Researcher: The target is formate dehydrogenase from a Gammaproteobacteria bacterium, possibly just one domain of it: MTRPVKMINQIALNMSANGSHDEVALQVAQHLEKFWTGTMKTRVIKQCSIENTEFSLISRKALHYLEAMQKAKPS

The starting nanobody, numbered sequentially along the chain, is: QVQLVESGGGLVQAGDSLRLSCAASGRTSSIITMGWFRQAPGKERERVASIYVPGGITDYADSVKGRFTISRDNAKRTLYLQMNTLKPEDTAVYYCAAADRSLRTYWGQGTQVTVSS

A model of the two together, with the target as the first chain:
């Protein structure tokens, strides 16, 4: 498990009691959007699309939200 | 529950260095991520550098890689941004930000950095 995967899983775990899985996943995605560079975001989105078994279920949902956020950006 | 106070900004010339500090107070033990952001006149605020506290993993915007270094002191209450080889395009208000374990985000008031040619 790479260090970025461990970070996302830990963030999601810390949040797991704070709402439904979808609500938590969206909050995790918003956090990554704010604090992570485009390079790091692209890397983990790609890693999850290739092999998602190291990502928790909430983390997988968060990366789906995060990917959608990248595609919705203008220009 | 967390207060952030930036310092170290000022007026410098291109090529100079500056070191920004961000003093954190309050419930700082719950912080998991910190970062520096900047906003130039007429532009949207942009991420400059981030540090993930439990591993010390750092991440930088392409525009500052090799010139800027984010770090925390050993007491883990102060965030730094070492800015070397400053350019006029680095002129901005620089903000410290932190996120806690519940992903609540806290912002400082900002410190002005002005780089003249």

Modeller: Nothing here is measured; all structures and outcomes are computed predictions.

Researcher: The binder's Tyr52, in CDR2, rests against the target's Met7 and Ile11. Does Y52F improve complementarity?

Modeller: Yes, predicted binding improves, and this becomes the template. Phe52 keeps Met7 and trades Ile11 for the target's Phe35 and Trp36. A ring without a hydroxyl probably suits these greasy surroundings.

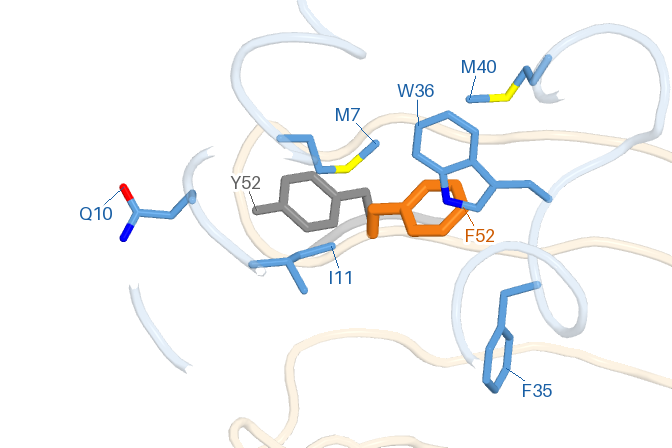
Y52F near the target's Met7, Ile11, Phe35 and Trp36, with the old side chain gray, the new one orange and target residues blue. Only one of the repeated predictions is pictured each time, with dashes for its possible hydrogen bonds; the text counts only contacts that most of the models share.

Researcher: Ser50 in CDR2 touches the target's Phe35 and hydrogen-bonds to its backbone. Should I expect S50L to boost binding?

Modeller: No, expect a steep decline. No reliable bound arrangement emerges, perhaps because leucine is too bulky to fit beside Phe35.

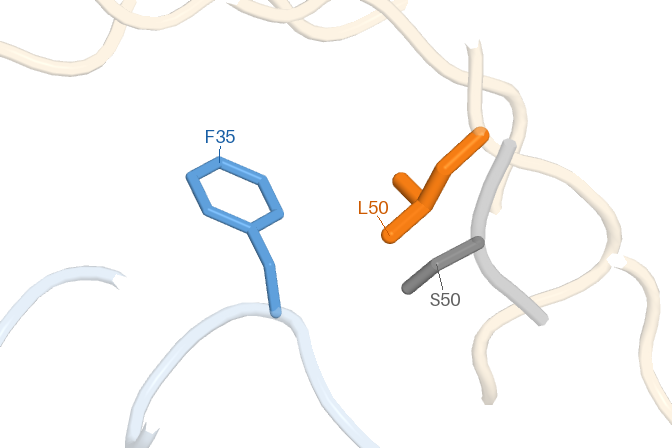
S50L beside the target's Phe35.

Researcher: Leu103 in CDR3 nestles among the target's Ile11, Met15, Gln27, Val28 and His31. Should L103Y go into affinity maturation?

Modeller: No, it is predicted to undermine binding badly. Of those partners, tyrosine keeps only Gln27, though it adds a hydrogen bond to Gln30. The ring seems unable to fit leucine's niche, and the binder's Gly55 also loses its backbone bond to the target's Arg3.

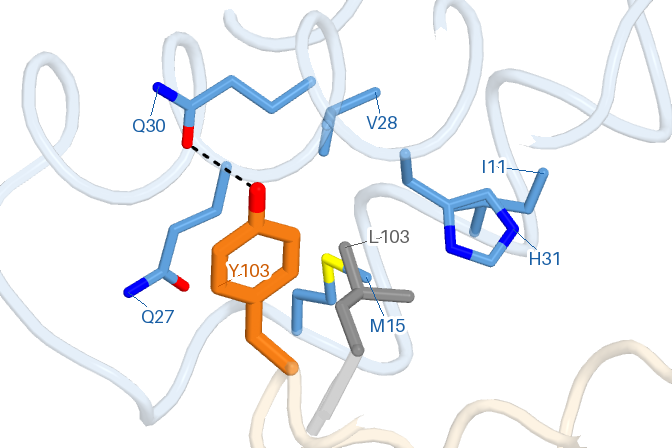
L103Y with the target's Ile11, Met15, Gln27, Val28, Gln30 and His31.

Researcher: Ser102 in CDR3 only grazes the target's Met15 and Asn18. Could S102G give a tighter hold?

Modeller: No, the predicted hold stays similar, so the template keeps serine. Glycine brushes the same residues, suggesting that this side chain contributes little.

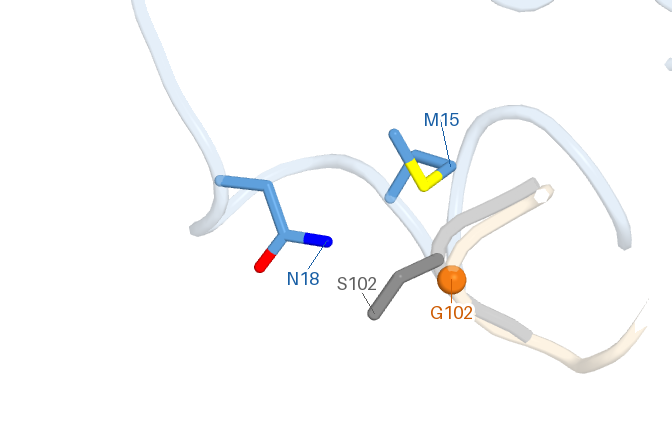
S102G near the target's Met15 and Asn18.

Researcher: Thr33 in CDR1 hydrogen-bonds to the target's His31 and lies against that residue and Phe35. Does T33R make a better fit?

Modeller: No, modelled binding worsens sharply, leaving no dependable docking position. A long, positive side chain may be hard to accommodate by His31, with the target's Lys34 nearby.

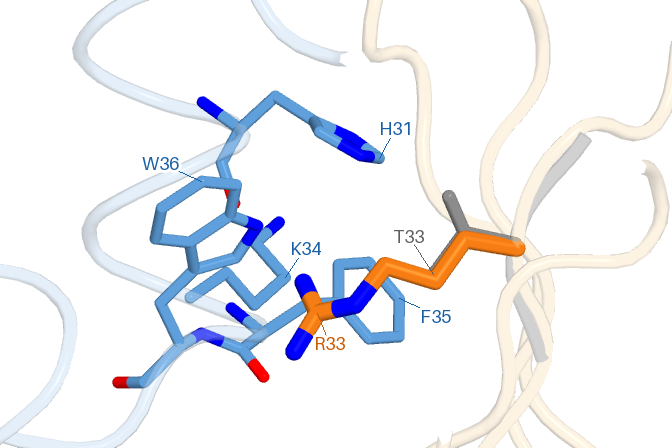
T33R overlaid on the template's pose, with the target's His31, Lys34, Phe35 and Trp36.

Researcher: Is a boost likely from T33V, at that same threonine facing His31 and Phe35?

Modeller: No, expect a large drop, again with no convincing complex. Valine has nearly threonine's shape but lacks its hydroxyl, which suggests that the hydrogen bond to His31 matters.

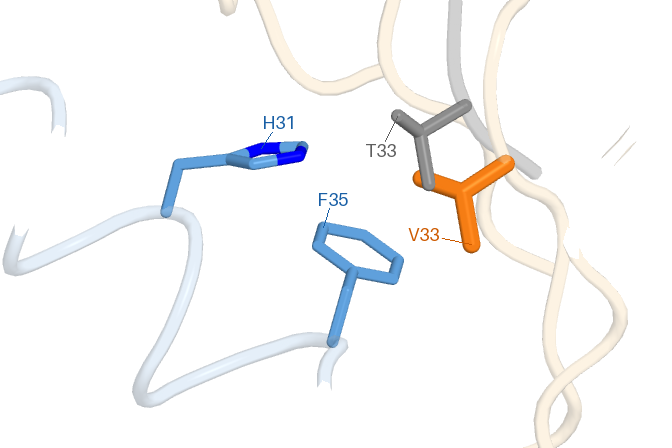
T33V beside the target's His31 and Phe35.

Researcher: Back at Leu103, in its niche between the target's helices, does L103M belong in the maturation round?

Modeller: No, it is predicted to weaken binding. Methionine keeps the target's Met15 and Gln27 but loses Ile11, Val28 and His31. Leucine's compact branch apparently fills this spot better than either a flexible chain or a ring.

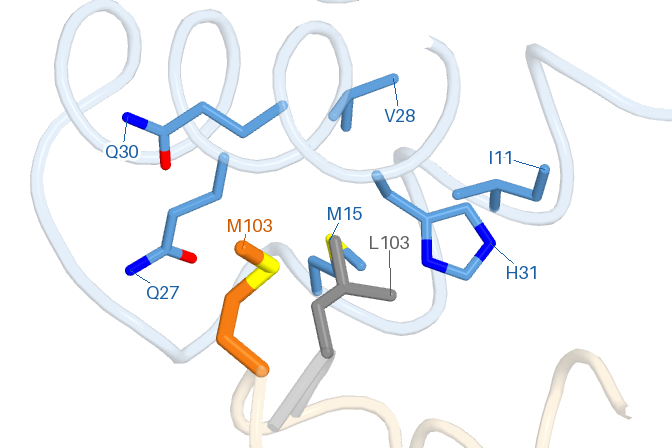
L103M among the target's Ile11, Met15, Gln27, Val28 and His31.

Researcher: Asp59 in CDR2 hydrogen-bonds to both the side chain and backbone of the target's Thr37, and contacts Met40. Could D59E tighten the grip?

Modeller: No, the modelled grip is looser. Glutamate still touches both residues and bonds to Thr37, but the backbone bond is gone. The extra carbon probably puts the carboxylate out of register.

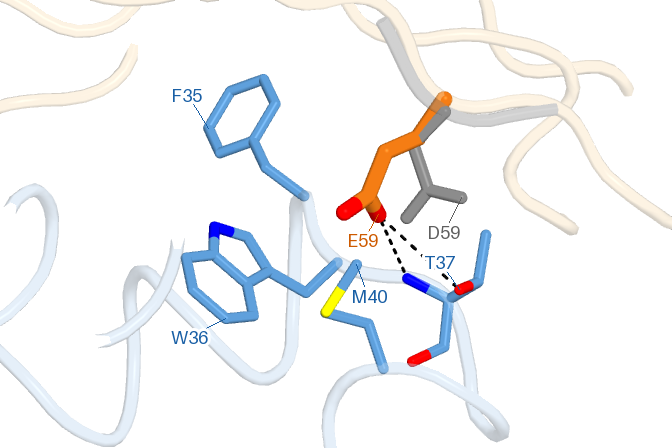
D59E with the target's Phe35, Trp36, Thr37 and Met40.

Researcher: The binder's Gly35, in CDR1, is scarcely in contact with the target's Phe35. Does G35A improve complementarity?

Modeller: No, predicted binding is much worse. The new methyl meets Phe35, but the binder's Ser50 and Phe52 stop packing against it. Glycine likely leaves room that the target's ring needs.

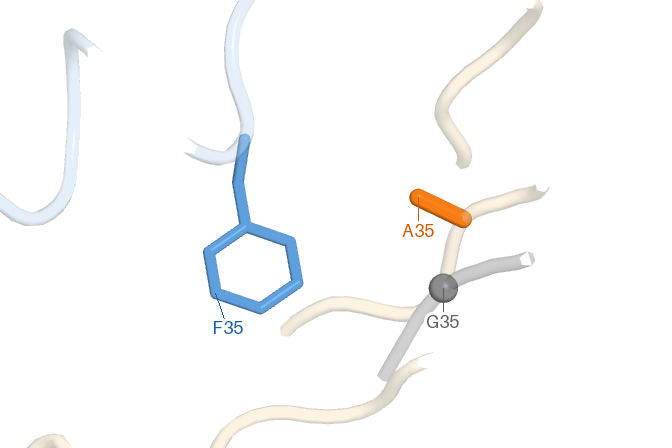
G35A beside the target's Phe35.

Researcher: Thr105 in CDR3 hydrogen-bonds to the target's Lys34 and leans on Phe35. Should I expect a gain from T105Q?

Modeller: No, expect a decline. Glutamine touches Lys34 without the hydrogen bond and leaves Phe35. It seems too long to place its polar group where threonine does.

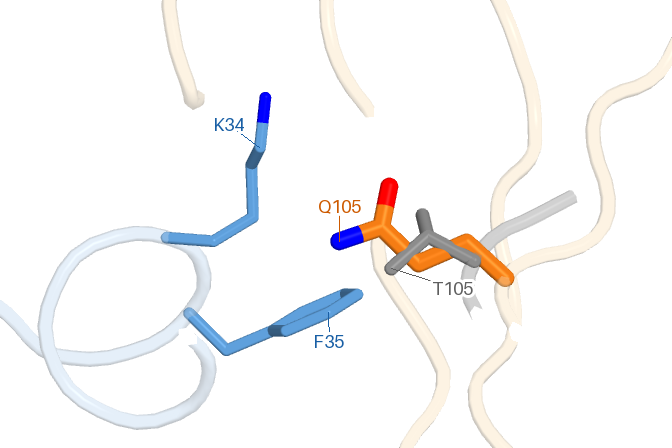
T105Q with the target's Lys34 and Phe35.

Researcher: Ile32 in CDR1 sits against the target's Ile11. Should I32V go into affinity maturation?

Modeller: No, it seems to undermine predicted binding. Valine loses Ile11 and merely skims the target's Asn14, so being a carbon shorter probably costs a useful hydrophobic contact.

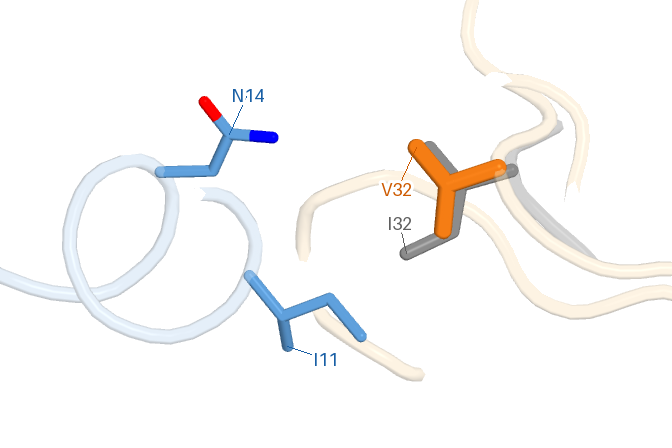
I32V near the target's Ile11 and Asn14.

Researcher: Thr33 still bonds to the target's His31 and touches Phe35. Could T33E give a tighter hold?

Modeller: Yes, the predicted hold is far tighter, and the template now carries T33E/Y52F. Glutamate keeps those contacts and adds a hydrogen bond to the target's Trp36; bridging two side chains plausibly explains the gain. Nearby, the binder's Phe52 shifts from Phe35 to Ile11, Pro54 meets the target's Gln10, and Ser50 gives up its bond to the backbone of Phe35.

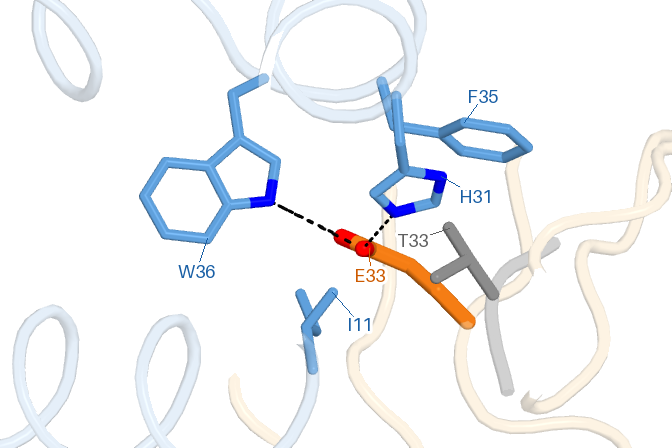
T33E with the target's Ile11, His31, Phe35 and Trp36.

Researcher: Thr105 retains its bond to the target's Lys34 and its contact with Phe35. Does T105V improve the fit?

Modeller: No, predicted binding falls steeply, and the binder finds no trustworthy placement. Valine preserves the shape but cannot bond to Lys34. Together with the glutamine step, this points to a need for a short polar side chain.

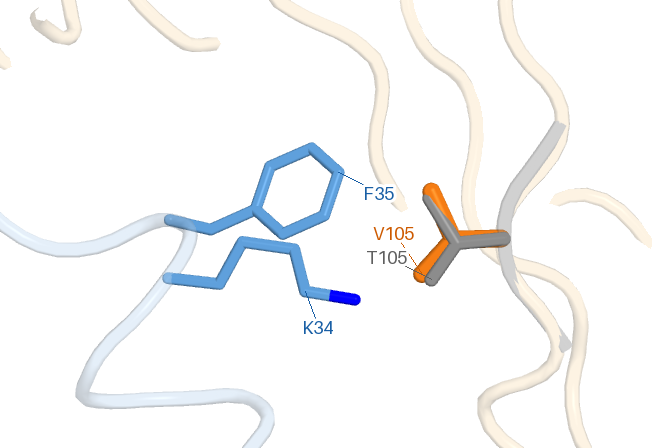
T105V overlaid on the template's pose, with the target's Lys34 and Phe35.

Researcher: Glu33 bridges the target's His31 and Trp36 while touching Phe35. Should I expect E33D to boost binding?

Modeller: No, expect weaker binding. Aspartate keeps His31 and Phe35 but loses the Trp36 bond. The charge is the same, so reach is the likely difference.

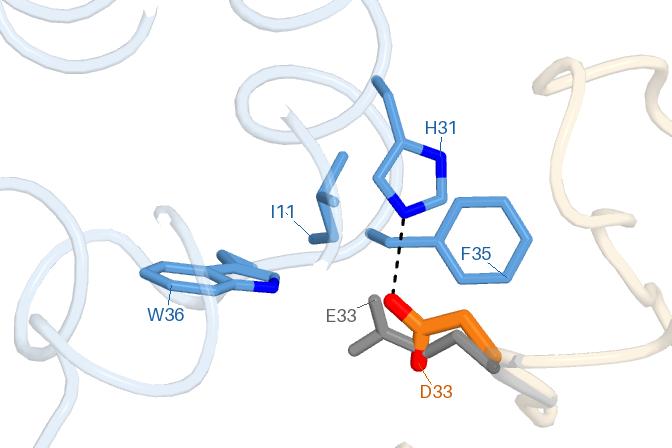
E33D with the target's Ile11, His31, Phe35 and Trp36.

Researcher: Is E33I, replacing that same bridge between His31 and Trp36, one for the maturation round?

Modeller: No, it is predicted to damage binding severely, with no credible bound structure. Isoleucine can make neither hydrogen bond. As with valine here, hydrophobic bulk appears to be no substitute for a well-placed oxygen.

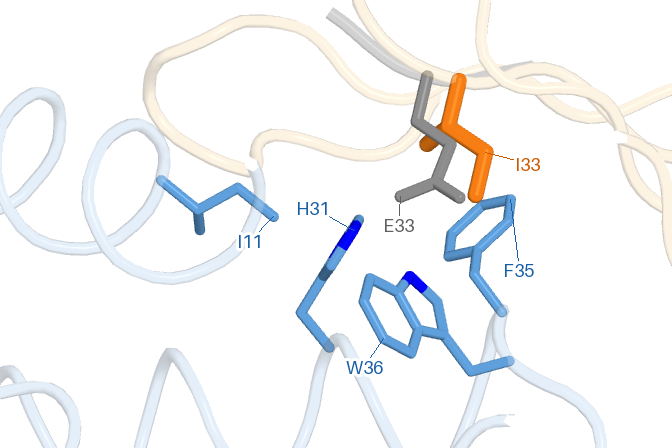
E33I with the target's Ile11, His31, Phe35 and Trp36.

Researcher: Ala98 in CDR3 makes only glancing contact with the target's Phe35. Could A98P strengthen the hold?

Modeller: No, the modelled hold is far looser, and the complex becomes uncertain. So faint a contact doesn't explain that. Proline may distort the backbone between the binder's Ala97 and Ala99, which both rest on Phe35.

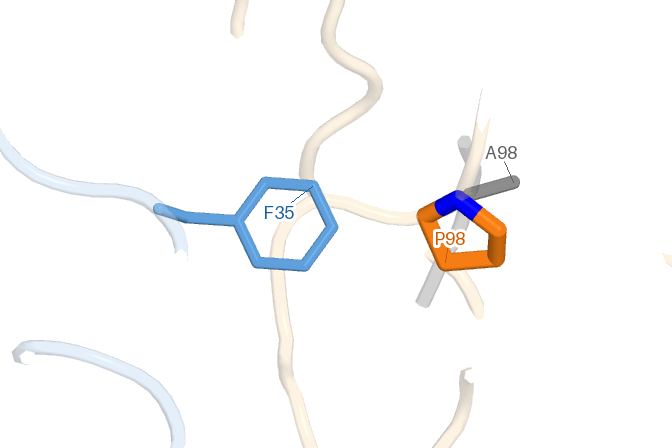
A98P overlaid on the template's pose, with the target's Phe35.

Researcher: Ile57 in CDR2 lies against the target's Arg3 and Met7. Does I57F improve complementarity?

Modeller: Yes, predicted binding improves, and the change joins the template. Phenylalanine keeps both partners and also reaches the target's Met40. The broader ring probably covers more of this methionine-rich surface.

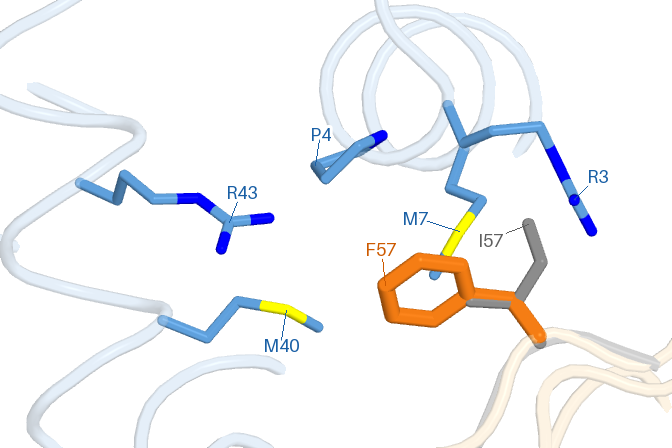
I57F with the target's Arg3, Pro4, Met7, Met40 and Arg43.

Researcher: Which design comes out best overall?

Modeller: The one carrying T33E/Y52F/I57F, which has a confidently modelled interface and is predicted to bind far better than the start: QVQLVESGGGLVQAGDSLRLSCAASGRTSSIIEMGWFRQAPGKERERVASIFVPGGFTDYADSVKGRFTISRDNAKRTLYLQMNTLKPEDTAVYYCAAADRSLRTYWGQGTQVTVSS

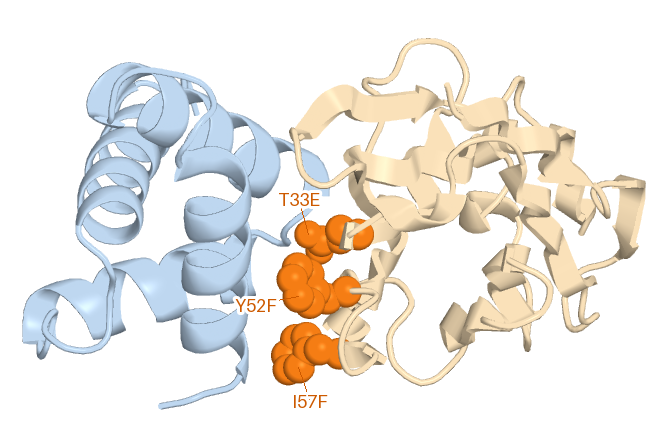
The final complex, with the target pale blue, the binder pale orange and side chains that differ from the start as orange spheres.

Researcher: So what does this target want from a binder?

Modeller: The predictions favor room for the target's Phe35, which is surrounded by the binder's Glu33, Ala97, Ala99, Thr105 and framework residues Phe37 and Arg47. Close by, they favor keeping Gly35 and Ser50 small and proline out of position 98.

They also favor polar side chains of the right length: Glu33 for the target's His31 and Trp36, Asp59 for Thr37, and Thr105 for Lys34. Nonpolar replacements at binder positions 33 and 105, and arginine at 33, are the ones to avoid most.

On the target's hydrophobic surface, they favor Phe52 against Met7 and Ile11, Phe57 across Met7 and Met40, and Leu103 among Ile11, Met15 and Val28, where tyrosine and methionine both fare worse. Isoleucine is preferred to valine at binder position 32, while 102 tolerates serine or glycine. Extra bulk is favored only where it reaches a new partner while keeping the old ones.